Scientist: The target is a cupin from Pandoraea: MTASSTPSLITFAPAQAGEAIFDHPAEARRVSGNPQRVTRPFYTDALGEFDCGEWTCEPGAWCIAFGPHRQEYFSIIEGRIRISDLEGNASEFGPGDACVIPAGFEGVFEVVEPVRKHFVMFERKAT

The starting design is a nanobody: QVQLQESGGGLVQAGGSLRLSCAASGTTSSIGVMGWYRQAPGKEREFVATINFNGYTYYADSVKGRFTISRDNAKNTVYLQMNSLKPEDTAVYYCAVRLFLVFDYWYWGQGTQVTVSS

Computed backbone of the complex, before any changes:
Amino acid sequence: MTASSTPSLITFAPAQAGEAIFDHPAEARRVSGNPQRVTRPFYTDALGEFDCGEWTCEPGAWCIAFGPHRQEYFSIIEGRIRISDLEGNASEFGPGDACVIPAGFEGVFEVVEPVRKHFVMFERKAT
Amino acid sequence: QVQLQESGGGLVQAGGSLRLSCAASGTTSSIGVMGWYRQAPGKEREFVATINFNGYTYYADSVKGRFTISRDNAKNTVYLQMNSLKPEDTAVYYCAVRLFLVFDYWYWGQGTQVTVSS
Repeated sequence: MTASSTPSLITFAPAQAGEAIFDHPAEARRVSGNPQRVTRPFYTDALGEFDCGEWTCEPGAWCIAFGPHRQEYFSIIEGRIRISDLEGNASEFGPGDACVIPAGFEGVFEVVEPVRKHFVMFERKAT
Repeated sequence: QVQLQESGGGLVQAGGSLRLSCAASGTTSSIGVMGWYRQAPGKEREFVATINFNGYTYYADSVKGRFTISRDNAKNTVYLQMNSLKPEDTAVYYCAVRLFLVFDYWYWGQGTQVTVSS
């Protein structure tokens, strides 16, 4: 029994990142461009409900639709994004800004300037 | 796409040990969580142990202190060292993995039988 009884902190230092994930928005959801997205995982909980990390993306835009149990917190480190709802109301976020995309949100996620954000994605599993 | 190859099951006497292995292939995505579940005849599949890519481990109370989970990220392989085995540990053991940001699906192995005789 040499394992710690309490977990250590996970910092967002590059050496602690998991293997980078590269993708693009699904074609059916694209609004403009076909930006490459890069996700650097930093932590996931044992039940698979809580994922967090760092994310970068080229300029472009795509539709998002969160289900009833999925929520995201993020803060912008570099760059600029714009999120609009289905009624066309838009909010812009730059360095130092933070946002929650709540469960059930639908709209458009646009990267205006190449972005780097820290994020937490949470999805409660059905009971 | 993710393929899981389990090995290491078998028959062992109570008090004995076995080591299970499971290698994952077929994905370029980060494997966030790897672990083991088990199912005895007539019972529901139950959690045994998981380990995330950071090395944080979680165990069912029934196996704490007897089982040790570990992971080799370079090989995408998870191991379960099972010591002090009891007849109630008899079950089919399933490897399971979850990819980072994929919340609605776990990939499962075909299972390996562990039988602990008294």

How does it sit?

Colleague: All structures and outcomes here are computed, not measured. Numbering runs sequentially along each chain, with no antibody scheme. The binder's CDR3 lies across target strands around Asp51, Phe119 and Met121. Its CDR2 meets the target stretch from Pro41 to Ala46, and CDR1 touches target Ile21.

Scientist: What does L101D do to the binder?

Colleague: It is far less likely to bind, by the model. Leu101 packs against target Asp51, Phe119 and Met121, whereas the variant has no reliable pose. A carboxylate probably suits neither the greasy patch nor the neighbouring acid.

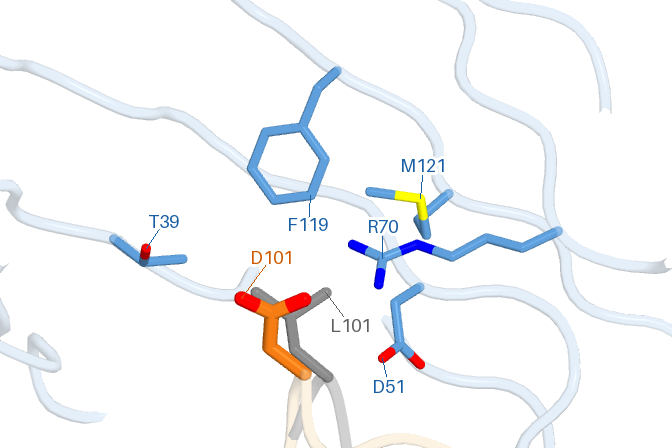
L101D beside target Asp51, Phe119 and Met121, with the old side chain gray, the new one orange and target residues blue. Each close-up shows one of several predicted models, with close polar atoms joined by dashes; the text goes by what most predictions agree on, which may be fewer bonds.

Scientist: And F103Y?

Colleague: That ranks lower. Tyrosine keeps the ring's packing and hydrogen-bonds to target Asp51 and the Met121 backbone, but a backbone bond to target Lys125 goes. The new bonds may not repay the cost of taking a hydroxyl out of water.

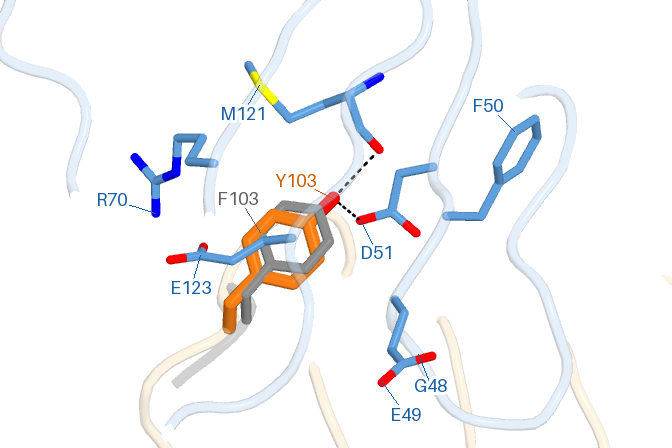
F103Y with target Asp51, Met121 and Glu123.

Scientist: What about F100N?

Colleague: Predicted binding is sharply reduced. Phe100 nestles among target Ile21, Thr39, Pro41, Cys52 and Phe119. With asparagine no convincing pose emerges, presumably because a small amide cannot fill this largely nonpolar site.

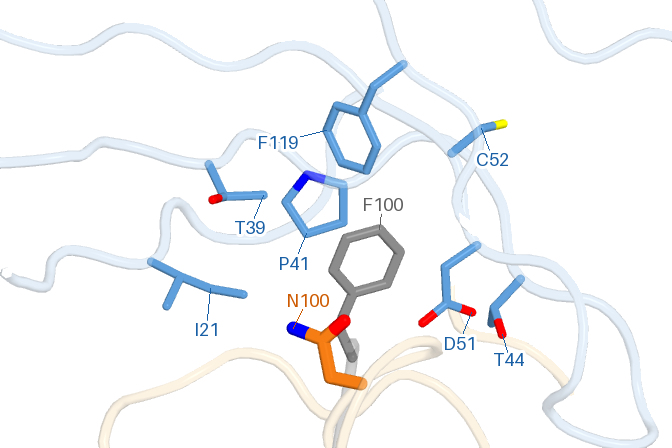
F100N, overlaid on the earlier pose, near target Ile21, Pro41 and Phe119.

Scientist: Suppose N54K, Y56H and R98Y come together?

Colleague: They are predicted to be tolerated, without gain, so the parent sequence stays. Lys54 bonds to the target backbone at Gln16 instead of Phe42, and His56 touches target Pro7 and Ile10. Tyr98 replaces the salt bridge to target Asp51 with a hydrogen bond. That bridge seems dispensable here, though the edits could offset each other.

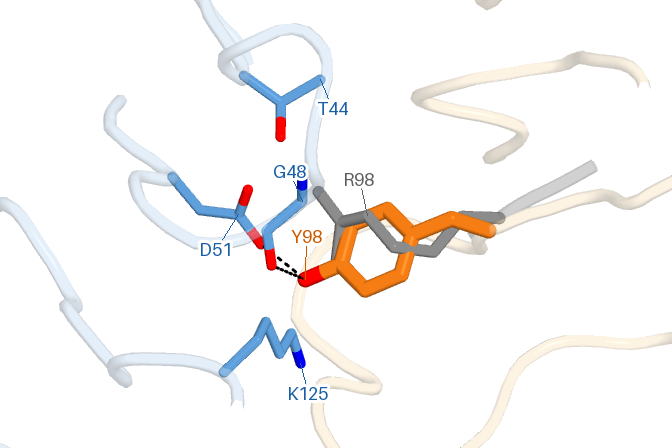
R98Y with target Thr44, Gly48 and Asp51.

Scientist: How about F53V, Y56R and R98S?

Colleague: This variant ranks far lower and cannot be placed reliably. It removes the Phe53 ring from target Gly18 and Pro41 through Thr44, the Tyr56 ring from target Pro7, and Arg98's salt bridge. No single loss can be blamed.

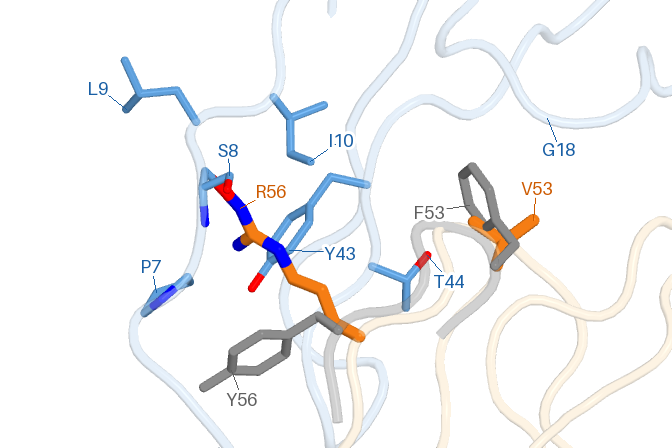
Y56R and F53V near target Pro7, Gly18 and Tyr43.

Scientist: What happens with V33L?

Colleague: It is expected to help, and joins the parent sequence. Valine only grazes the target, while leucine rests against its Thr44 and Ala46. The extra reach probably closes a small gap.

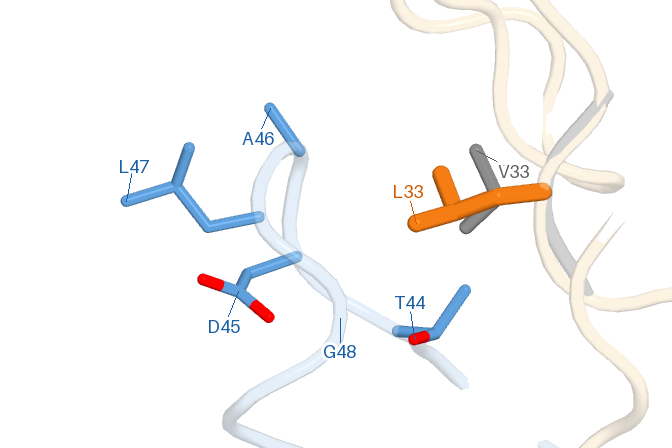
V33L beside target Thr44, Asp45 and Ala46.

Scientist: And F100H?

Colleague: That is predicted to be very damaging, with no dependable pose. Histidine is aromatic but smaller and more polar than phenylalanine. Taken with asparagine, it suggests the site around target Pro41 and Phe119 needs hydrophobic bulk.

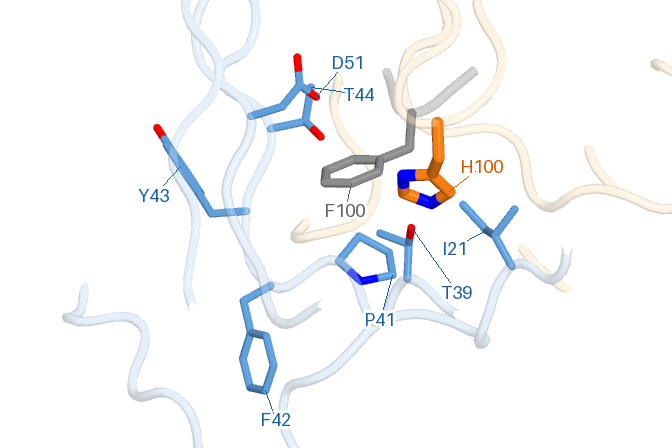
F100H near target Ile21, Thr39 and Pro41.

Scientist: What of S30A, G32S and Y56D?

Colleague: Together they are expected to hurt badly, and the pose becomes uncertain. In the parent sequence, Ser30 touches target Ile21, Gly32 brushes Thr44, and Tyr56 now lies against Pro7, Ser8, Ile10 and Tyr43. Charge on that mostly nonpolar surface is a plausible cause, but is not isolated.

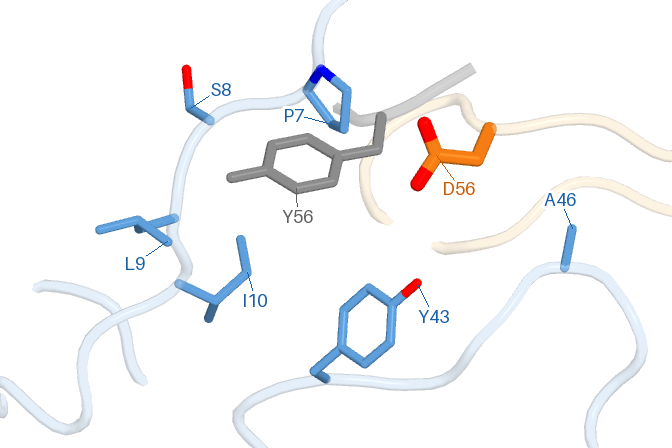
Y56D near target Pro7, Ile10 and Tyr43.

Scientist: Does T50S change anything?

Colleague: Predicted binding is essentially unchanged, and the parent sequence keeps threonine. Serine hydrogen-bonds to the backbone of target Ala46, which threonine only skims, but binder Leu33 loses its packing on target Thr44. The two may cancel.

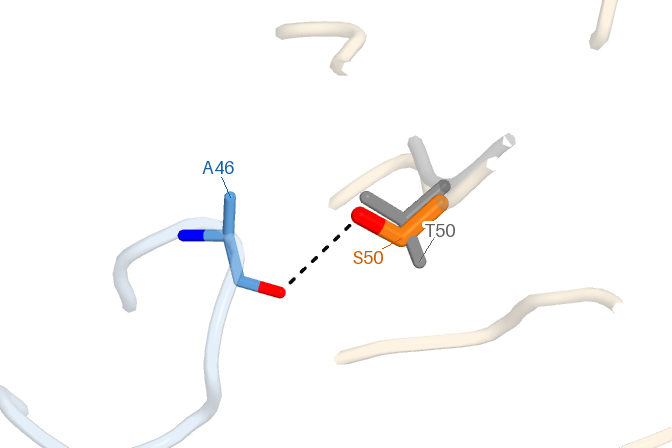
T50S beside target Ala46.

Scientist: How do T28I and N52S fare?

Colleague: The pair ranks much higher and is carried forward. Residue 28 makes no lasting target contact either way. Ser52 keeps asparagine's bond to the target Thr44 backbone and also packs against that residue. Binder Asn54 gains a bond to the same backbone, though it leaves target Ile10, and Arg98 loses its bond to Thr44. A smaller residue 52 may let CDR2 settle closer, but neither edit appears alone.

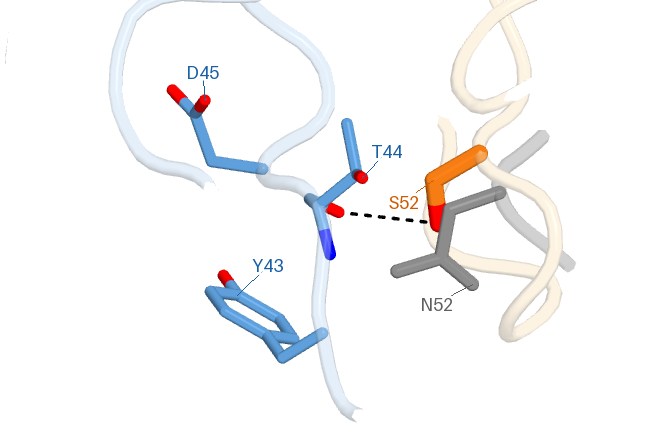
N52S with target Tyr43, Thr44 and Asp45.

Scientist: And F53D?

Colleague: Predicted binding is greatly reduced. The ring's broad contact shrinks to a brush with target Gly18. Binder Tyr58 gains target Asp45, but Ser52 lets go of Thr44 and Leu33 of Ala46. The ring seems to hold its neighbours in place too.

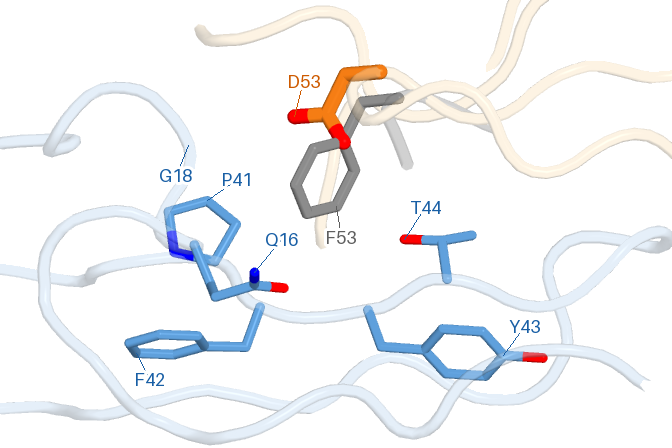
F53D near target Gly18, Pro41 and Tyr43.

Scientist: What about T50A with G55A?

Colleague: They rank far lower. Thr50 by now hydrogen-bonds to the target Ala46 backbone, which alanine's side chain cannot do. Ala55 loses glycine's faint touch on target Ala3 and might strain the turn. Either edit could be responsible.

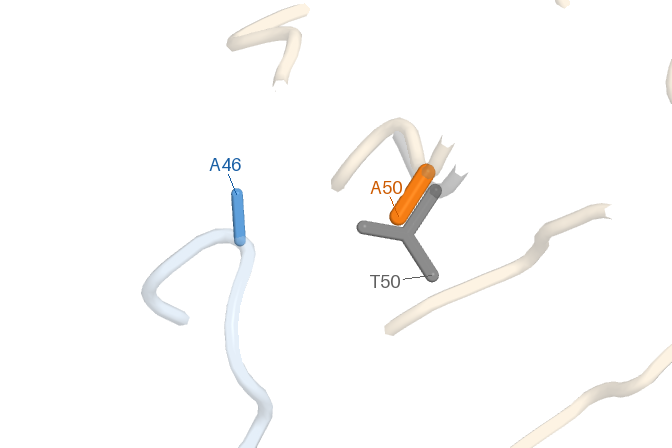
T50A beside target Ala46.

Scientist: And T50I with S52D?

Colleague: By the model, that variant is much less likely to bind. Both hydroxyls go, along with their bonds to the target backbone at Ala46 and Thr44. Binder Arg98 regains its bond to Thr44, but Asn54 loses its own, and both Asn54 and Tyr56 leave target Tyr43. Added bulk or charge probably unseats CDR2.

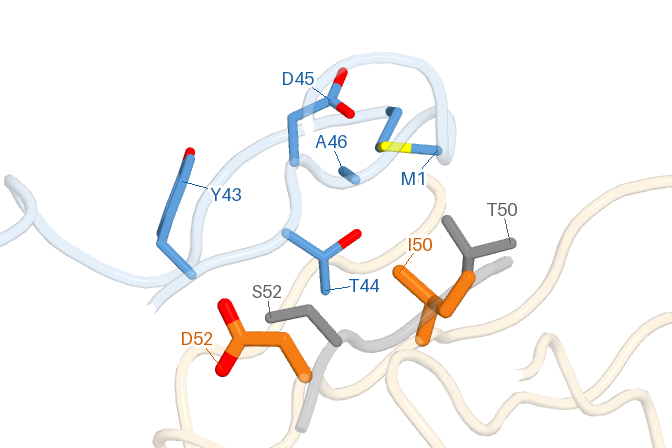
S52D and T50I near target Tyr43, Thr44 and Ala46.

Scientist: What does S29P do?

Colleague: It ranks about level and is not kept. Serine rests on target Ile21 while proline hardly reaches it, so that contact seems to matter little.

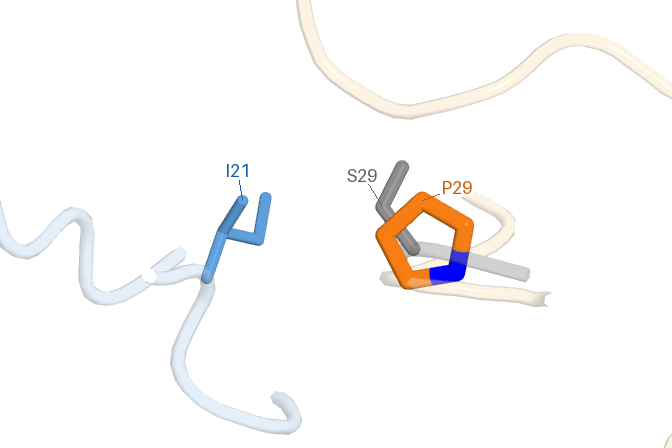
S29P beside target Ile21.

Scientist: And L33F?

Colleague: It is expected to hurt considerably. The ring meets target Leu47 and Gly48 instead of Ala46, and binder Phe53 loses target Gly18. Where valine seems too short, phenylalanine seems too bulky.

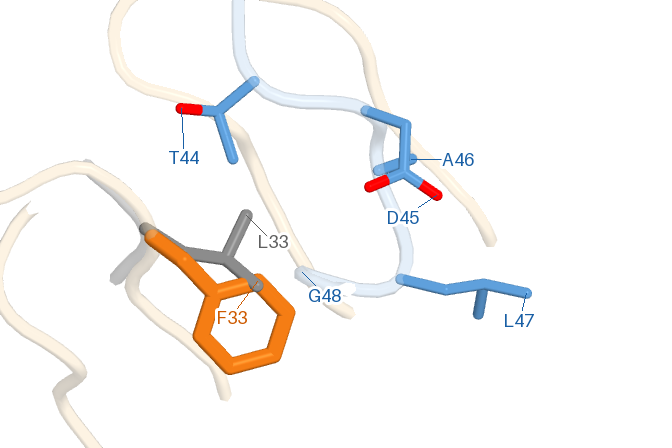
L33F with target Ala46, Leu47 and Gly48.

Scientist: How does Y56I compare?

Colleague: Predicted binding is reduced. Tyrosine spans target Ala3, Pro7, Ile10 and Tyr43 and bonds to the Ser8 backbone. Isoleucine keeps only Tyr43, and binder Ser52 loses its bond to target Thr44. A flat ring apparently covers this surface better.

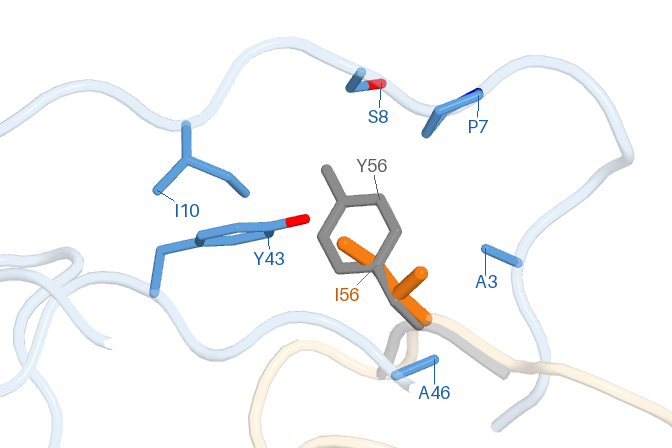
Y56I near target Pro7, Ile10 and Tyr43.

Scientist: What about G32A, Y56F and D104R?

Colleague: The combination is predicted to be advantageous and is kept. Ala32 packs against target Thr44, which glycine only brushes. Phe56 gives up target Ala3 and the Ser8 bond but still covers Pro7, Ile10 and Tyr43. Asp104 pairs with target Arg70 yet sits near the like charge of Glu123. Arg104 instead forms a salt bridge with Glu123, and binder Leu101 gains a backbone bond to Arg70. Relieving that repulsion may help, though the credit cannot be divided.

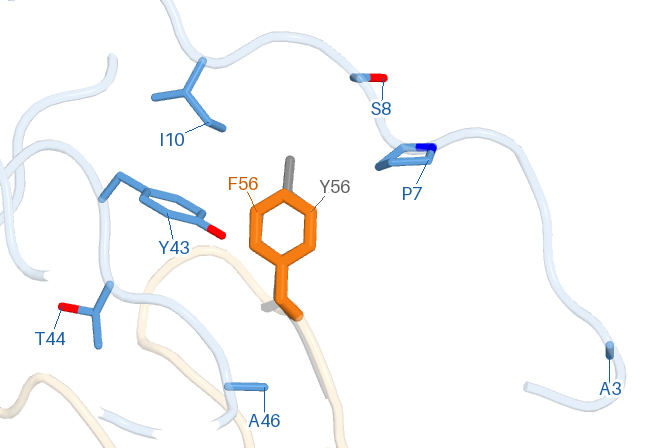
Y56F with target Pro7, Ile10 and Tyr43.

Scientist: Which design is best overall?

Colleague: That last variant, which ranks far above the start and has a confidently predicted interface. It carries T28I, G32A, V33L, N52S, Y56F and D104R: QVQLQESGGGLVQAGGSLRLSCAASGTISSIALMGWYRQAPGKEREFVATISFNGFTYYADSVKGRFTISRDNAKNTVYLQMNSLKPEDTAVYYCAVRLFLVFRYWYWGQGTQVTVSS

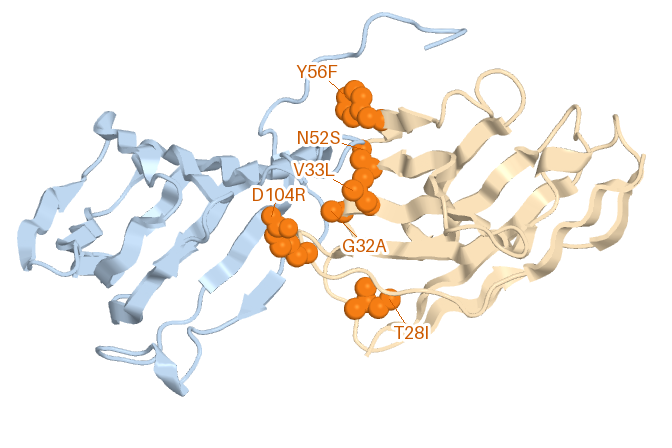
The final complex, with the target pale blue, the binder pale orange and side chains differing from the start as orange spheres.

Scientist: So what does this target want from a binder?

Colleague: The predictions favor a hydrophobic core: Phe100 among target Ile21, Pro41 and Phe119, Leu101 against Phe119 and Met121, and Phe53 over Pro41 to Thr44. They prefer phenylalanine to tyrosine at binder position 103, an aromatic ring at 56, and mid-sized leucine at 33. Small hydroxyl side chains at 50 and 52 suit the target backbone at Ala46 and Thr44. Ala32 and Arg104, the latter facing target Glu123, also fit, though their support comes only from a combined variant.

They disfavor acids at binder positions 53 and 101, and possibly 52 and 56, as well as smaller polar residues at 100 and phenylalanine at 33. An added hydrogen bond alone is no promise of better predicted binding.